Q: The target is an NAD(P)-binding domain-containing protein from Kocuria, possibly just one domain of it: MKLAVVGATGRTGREVVTQALARGHQVQALIRNPDAFQLHHRRLTAIPGDVLEPATLAPLVKGVEAVISAVGIGAQRTPTQVYSAGTQNLLEAMAGTGAQRIITISSGTLADGSTASLGQRAFLSPLLHRLYGASYTDMRHMEQLLEESPAQWTVMRPPYLADRPASGTYRFNTAGITRGIRSLAYPDLAAALLDALQQPDWFRRTVTISG

The starting binder is a nanobody: QVQLVESGGGLVQAGGSLRLSCAASGRTSGIYAVGWFRQAQGKEREFVATINVRIDLTYYTNSVKGRFTISRDDATNTVYLQMNSLKPEDTAIYYCAASRRNSFSSYLTERGYDYWGQGTQVTVSS

A model of the two together, with the target as the first chain:
């Protein structure tokens, strides 16, 4: 497939680009500074732009079959709109091209308090809000935007991500149920994002994954 | 079980070029990536460049991007580092390393590499 990738310089994004190329996809990566982009491949194109600058997105999504937004849960402790405003900009650019498939990353530990274990909610919520609260708030806005859109979206809700080699597996559910806090390796999250391209059961679903 | 031998180091004037070779022998069929690292006197060993030898995906540290090119020759199991526009700051012992891991993040750090060469000296005079 021809894919657009946002967040390609992050830990998850680099794994998505690498694995997409290994699977034979063509990749257009949105890069704020192409001179600093360190990955090179004959099927990889760096598109200069910023997801928060809508005018830069038309070249990114031109001729693509799907968009993967691999903007991960970074250590952002200041207010941000990158998830909500960035996704809205992507959806608007996609509407101009007819591309309908978009896969995004949200948070699995705060997404549905009713489905998380009591221990996860009581113990992790205050710590996670201290470290990532601005990002979580913005991710909920992103999820609302996607639900209101006609796009064939998937929201991936990972657990805590670990910087370790791929295990080659992950567990998932599509019912919005989060069980446990078992960490997931970055390359396993990337594999799940790419698997979502050919998973009709994940269309317009929130997928909770874990290691 | 995999041996790596670097060659091509030496003395060169600033602005000059060198090509390093990393020849692999032994059971190389499990190798996913070959990388180059360097260690200047008194400093930590640092990442320079890597190639995923299965798909020819290359990656460079910012200080060498545009000047260095990593490539491979499957017929001889050899990976090359072409170093152009050399600067005195490029003076170091250069090491090649091979990884059996199928994960991009592994290729950016020393811990991701399972086999190491003994190193070759590159000296760039001003």

How does it sit on the target?

A: All structures and changes in binding here are computed, not measured. Numbering is sequential along each chain, with no antibody scheme.

In the binder's CDR2, Ile55 rests on target Ala22, and Leu57 on target Thr18, Leu39 and His41. Binder Thr58 through Tyr60 run along the target loop from Gln38 to His40, and framework Lys65 hydrogen-bonds to the target backbone nearby. In CDR3, Phe104 lies against target Arg14, Thr18 and Leu39, while the Ser103 side chain and the backbone of Phe104 and Ser105 hydrogen-bond to target Glu15.

Q: What does Ser103Gly in the binder's CDR3 do?

A: It is predicted to bind better and becomes the incumbent, the best design so far. Serine's hydrogen bond to target Glu15 goes, as does binder Phe104's contact with target Thr18. In exchange, binder Arg101 meets target Pro165, and binder Asn102 pairs backbones with target Ala166. Glycine's flexibility may let the loop settle there.

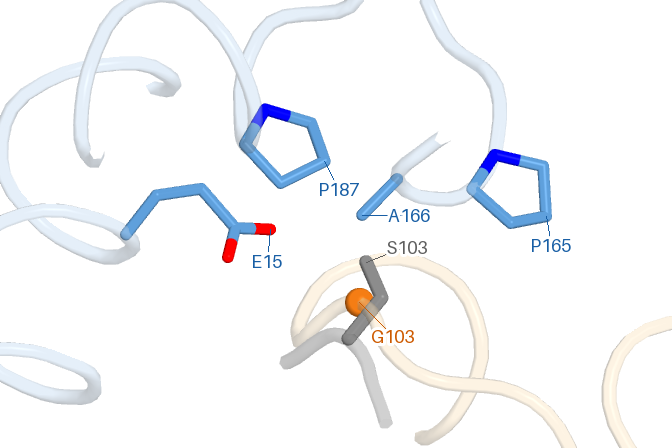
Ser103Gly is shown with the old side chain gray, the new residue orange, and target Glu15, Pro165, Ala166 and Pro187 blue. Each close-up shows one of several predicted models, with close polar atoms joined by dashes; the text counts only contacts that most of the models share.

Q: And Thr58Ile in CDR2?

A: This mutant is predicted to bind worse. Either residue pairs backbones with target His40. Binder Phe104 regains target Thr18, but the new contacts with target Pro165 and Ala166 disappear, so the cost may be indirect.

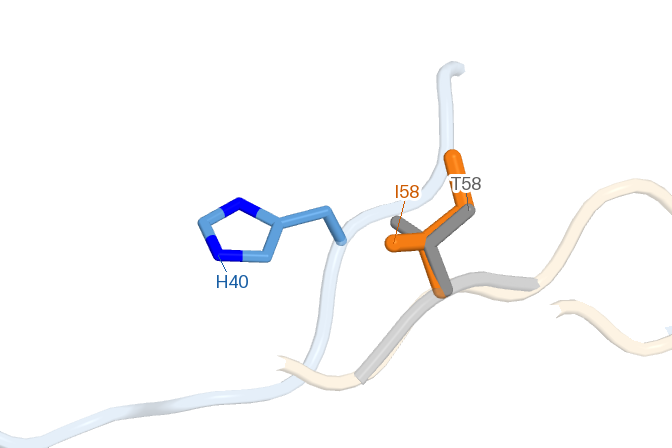
Thr58Ile is shown beside target His40.

Q: What about Leu57Ser next door?

A: It is predicted to be very harmful. Leucine nestles against target Thr18, Leu39 and His41, whereas the mutant cannot be placed reliably. Serine is probably too small and polar for that patch.

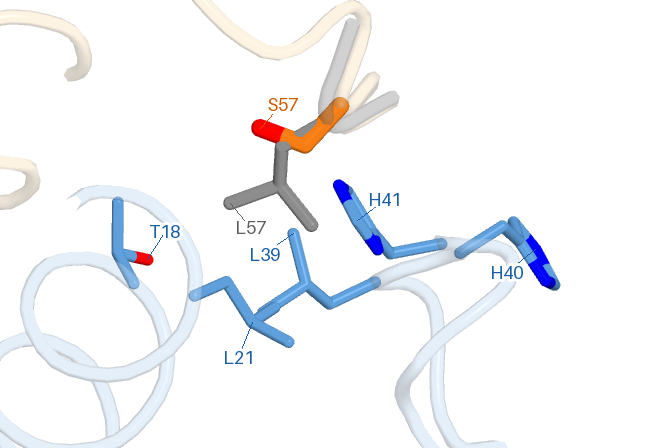
Leu57Ser is shown with target Thr18, Leu39 and His41.

Q: How does Ile55Thr in CDR2 fare?

A: Predicted binding is far worse. The incumbent's isoleucine touches target Leu21 and Ala22, and its backbone bonds to target His41. With threonine the pose is uncertain. Keeping a branch near the backbone is apparently not enough on this nonpolar surface.

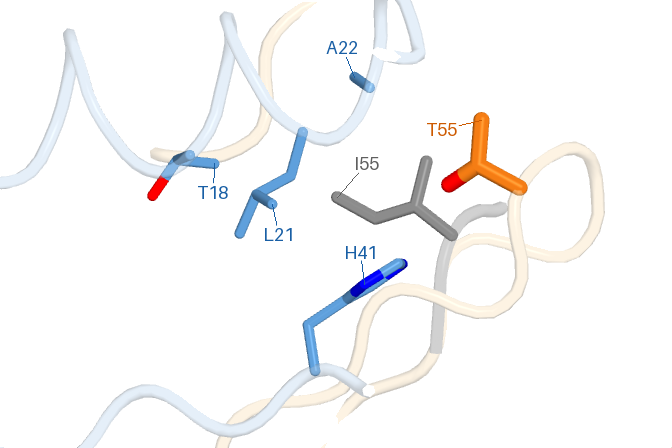
Ile55Thr is shown with target Leu21, Ala22 and His41.

Q: What happens with Ser106Trp in CDR3?

A: It is predicted to bind worse. Serine only grazes target Pro165, and the mutant has no dependable pose. The loop may not accommodate so large a ring.

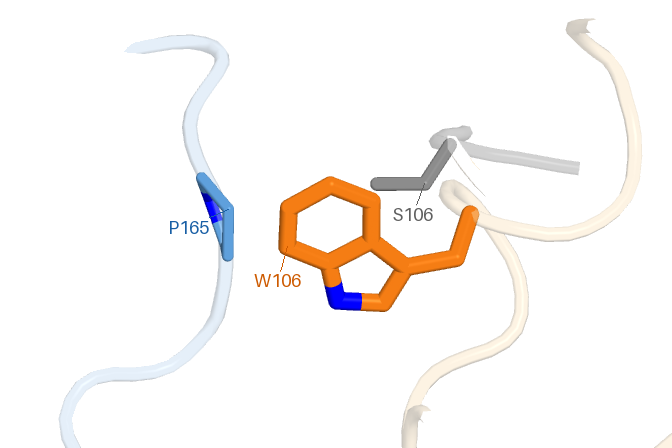
Ser106Trp is shown near target Pro165.

Q: And Phe104Lys in the same loop?

A: The mutation is predicted to be very harmful. Phenylalanine lies against target Arg14 and Leu39, while lysine leaves the binding mode unresolved. A flexible, positive chain is plausibly a poor substitute for a ring beside arginine and leucine.

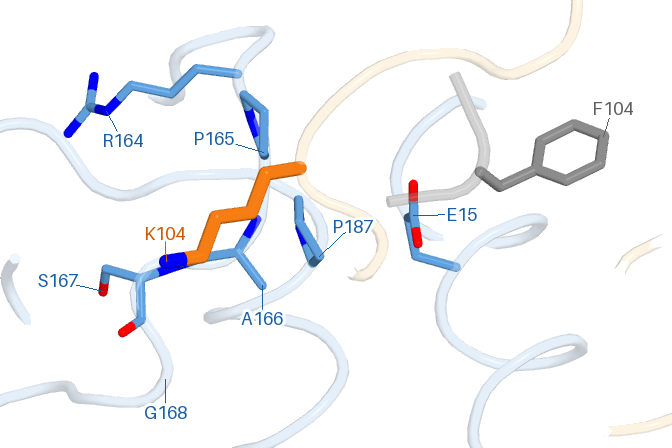
Phe104Lys is laid onto the earlier design's pose, with target Glu15, Pro165, Ala166 and Pro187.

Q: What does Tyr59Phe in CDR2 do?

A: It is predicted to be harmless but no gain, so the incumbent stays. The hydrogen bond to target Gln38 goes, while the ring still covers target Gln38 and Leu39. The hydroxyl seems dispensable.

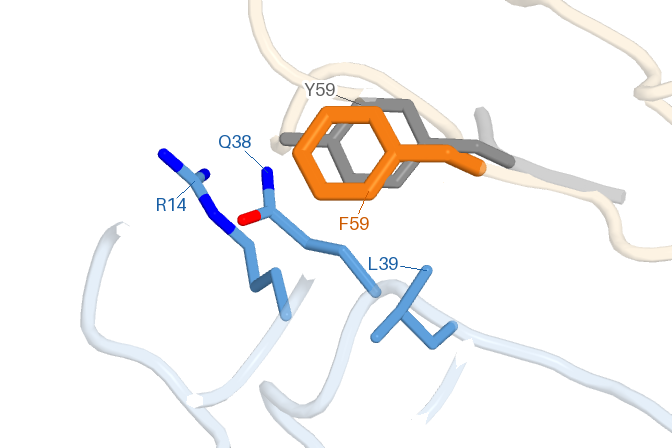
Tyr59Phe is shown with target Arg14, Gln38 and Leu39.

Q: How about Ile55Tyr?

A: This mutant is predicted to bind far worse. Isoleucine's fit against target Leu21 and Ala22 gives way to an uncertain placement. Tyrosine may be too bulky to lie against that helix.

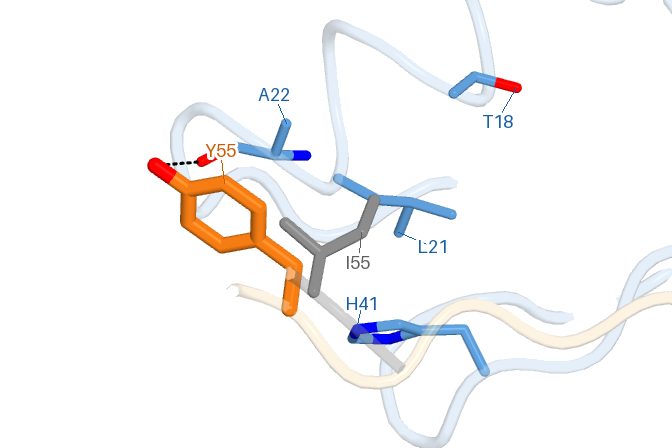
Ile55Tyr is shown with target Thr18, Leu21, Ala22 and His41.

Q: And Thr109Ile in CDR3?

A: It is predicted to be helpful and joins Ser103Gly in the incumbent. Neither residue touches the target consistently, so the contacts do not explain the gain.

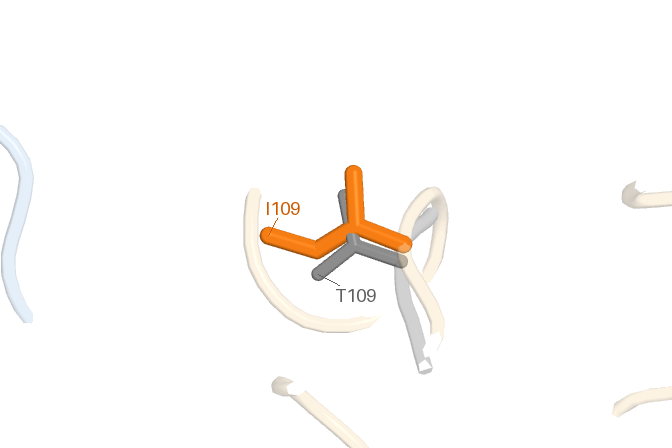
Thr109Ile is shown with no target residue close enough to draw.

Q: What comes of Phe104Leu?

A: Far worse binding is predicted. Leucine still reaches target Arg14 and Leu39, but the backbone bond to target Glu15 is lost, and binder Asn102 lets go of target Ala166. Hydrophobicity alone does not seem to replace the flat ring.

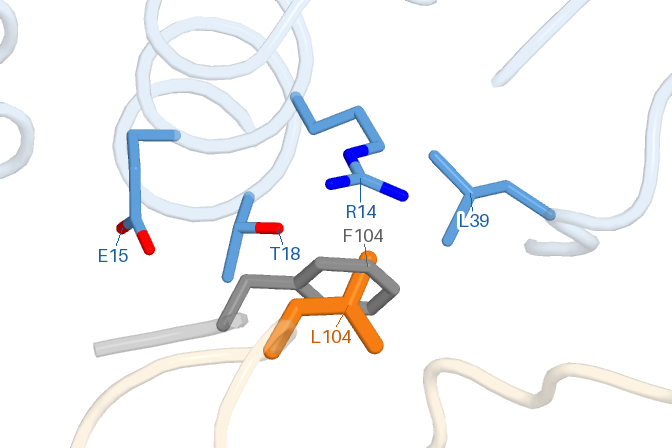
Phe104Leu is shown with target Arg14, Glu15, Thr18 and Leu39.

Q: And Ser106Pro?

A: It is predicted to be very harmful. Serine's light touch on target Pro165 fades, and binder Arg101 and Asn102 lose their hold on target Pro165 and Ala166. Proline restricts the backbone and may reshape a loop that small, adaptable serine suits.

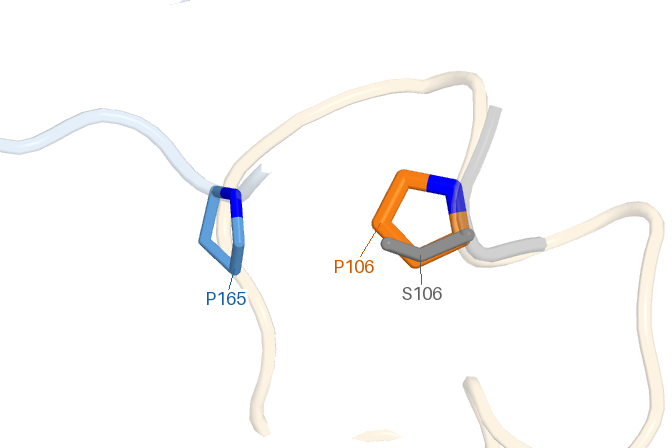
Ser106Pro is shown near target Pro165.

Q: How does Leu57Tyr compare?

A: It is predicted to bind far worse. No trustworthy pose replaces leucine's fit among target Thr18, Leu39 and His41. Taken with the serine mutant, this suggests a site that needs a medium-sized nonpolar group.

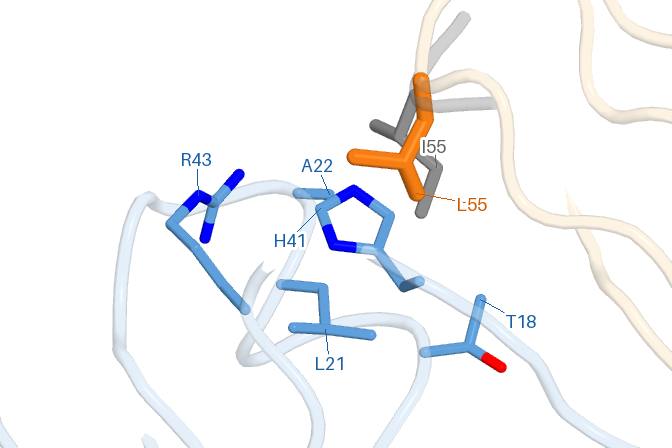
Ile55Leu is shown with target Leu21, Ala22 and His41.

Q: What about Ile55Leu itself, and how does it compare with Leu57Tyr?

A: Ile55Leu is predicted to be very harmful too. The incumbent's isoleucine lies on target Thr18, Leu21 and Ala22, and the leucine mutant has no reliable placement. Leu57Tyr adds bulk, whereas Ile55Leu only moves a branch, so exact shape appears to matter at binder position 55.

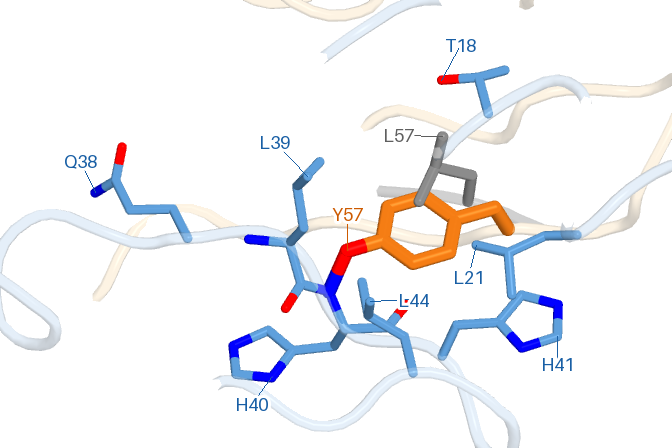
Leu57Tyr is shown with target Thr18, Leu39 and His41.

Q: What does Gly103Pro in CDR3 do?

A: Predicted binding is far worse. Glycine skims target Glu15 and Pro187. Proline presses on target Pro165 and Pro187, and binder Phe104 regains target Thr18, but binder Arg101 and Asn102 lose target Pro165 and Ala166. Rigidity probably undoes the arrangement that glycine allows.

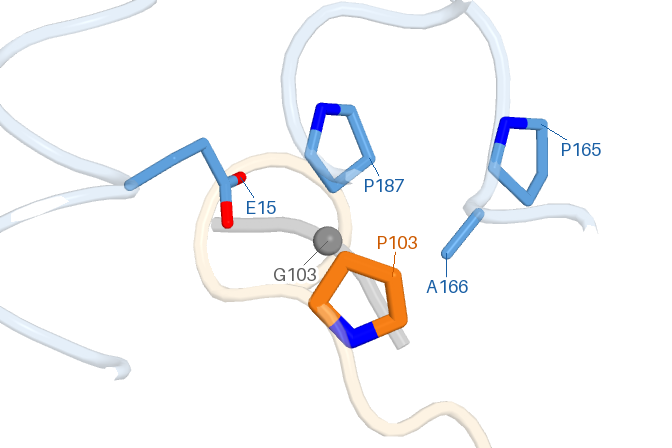
Gly103Pro is shown with target Glu15, Pro165, Ala166 and Pro187.

Q: And Leu57Thr?

A: The mutant is predicted to bind far worse, and its position on the target is unclear. Shorter and more polar than leucine, threonine likely cannot fill the space among target Thr18, Leu39 and His41.

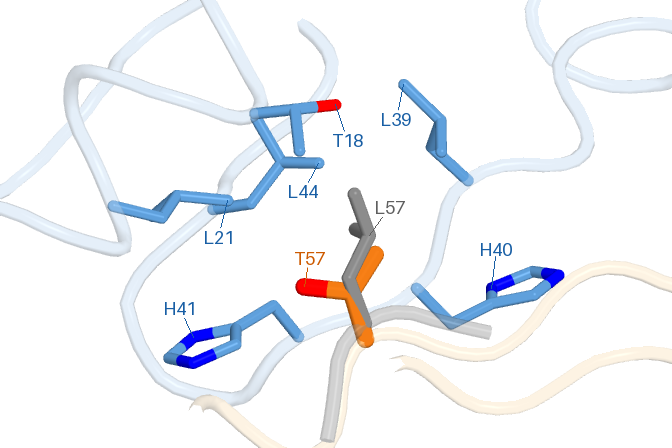
Leu57Thr is shown with target Thr18, Leu39 and His41.

Q: What happens with Ser105Asn in CDR3?

A: It is predicted to bind far better and becomes the incumbent. Serine only brushes target Arg14, Glu15 and Asp163. Asparagine lies against target Arg11 and Glu15, hydrogen-bonding to the Arg11 backbone and to Arg14 and Glu15. Its longer amide both donates and accepts hydrogen bonds, which probably suits this mix of charges. Binder Thr58 also gains a bond to the backbone of target His40, and binder Phe104 returns to target Thr18.

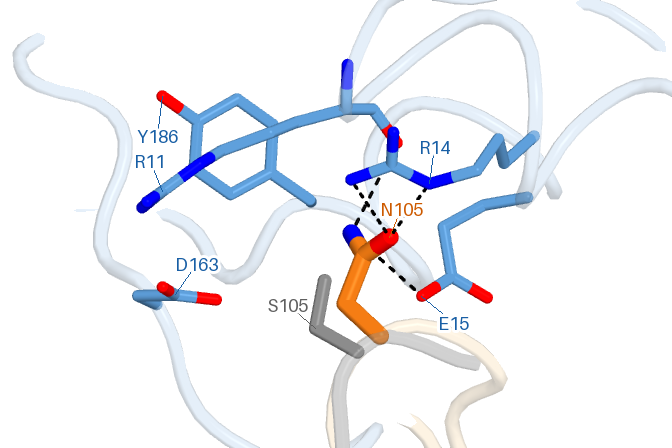
Ser105Asn is shown with target Arg11, Arg14, Glu15 and Asp163.

Q: How does Phe104Leu fare in this incumbent?

A: It is again predicted to be very harmful. Leucine keeps target Arg14, Leu39 and, this time, the backbone bond to Glu15, but misses Thr18. Binder Asn105 no longer rests on target Arg11, and binder Thr58 loses its added bond. The ring may help seat the wider interface.

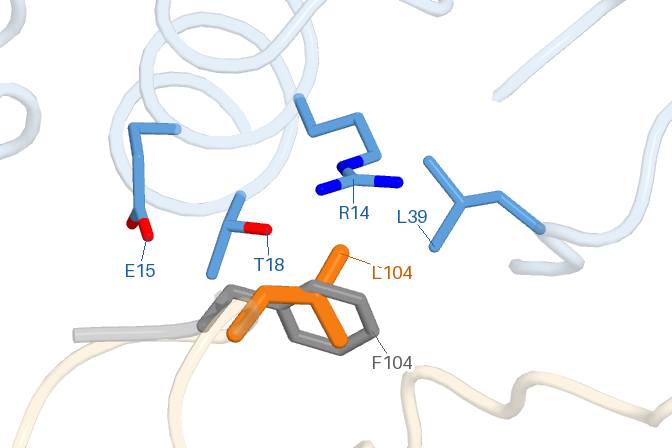
Phe104Leu is shown with target Arg14, Glu15, Thr18 and Leu39.

Q: And Tyr107Arg in CDR3?

A: It is predicted to bind far worse. Neither residue holds a contact with the target, yet binder Thr58 loses its added bond to target His40, and binder Asn102 its backbone pairing with target Ala166. Tyrosine may support the loop's shape, though the contacts leave the cause open.

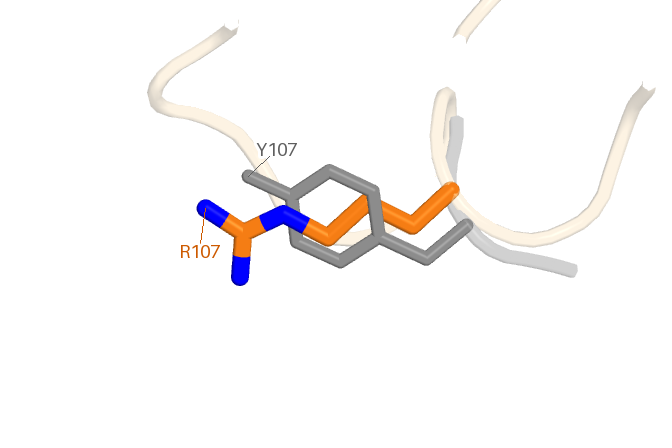
Tyr107Arg is shown with no target residue close enough to draw.

Q: Which design is best overall?

A: The one carrying Ser103Gly, Ser105Asn and Thr109Ile. It is predicted to bind far better than the start, with a confidently modelled interface: QVQLVESGGGLVQAGGSLRLSCAASGRTSGIYAVGWFRQAQGKEREFVATINVRIDLTYYTNSVKGRFTISRDDATNTVYLQMNSLKPEDTAIYYCAASRRNGFNSYLIERGYDYWGQGTQVTVSS

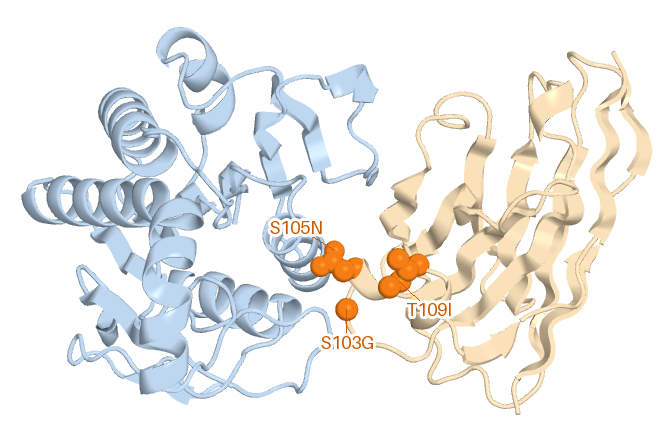
The final complex is shown with the target pale blue, the binder pale orange, and Ser103Gly, Ser105Asn and Thr109Ile as orange spheres.

Q: What does this target want from a binder?

A: The predictions favor closely fitted nonpolar side chains: binder Ile55 by target Ala22, binder Leu57 among target Thr18, Leu39 and His41, and binder Phe104 against target Arg14, Thr18 and Leu39. Around these, they favor an amide at binder 105 facing target Arg11, Arg14 and Glu15, flexible glycine at binder 103, and backbone pairing with target Gln38, His40 and Ala166. Isoleucine is favored at binder 109 for unclear reasons, and either tyrosine or phenylalanine serves at 59.

On the binder, they argue against changing size or branching at 55 and 57, removing the ring at 104, putting proline at 103 or 106, and using tryptophan at 106, isoleucine at 58 or arginine at 107.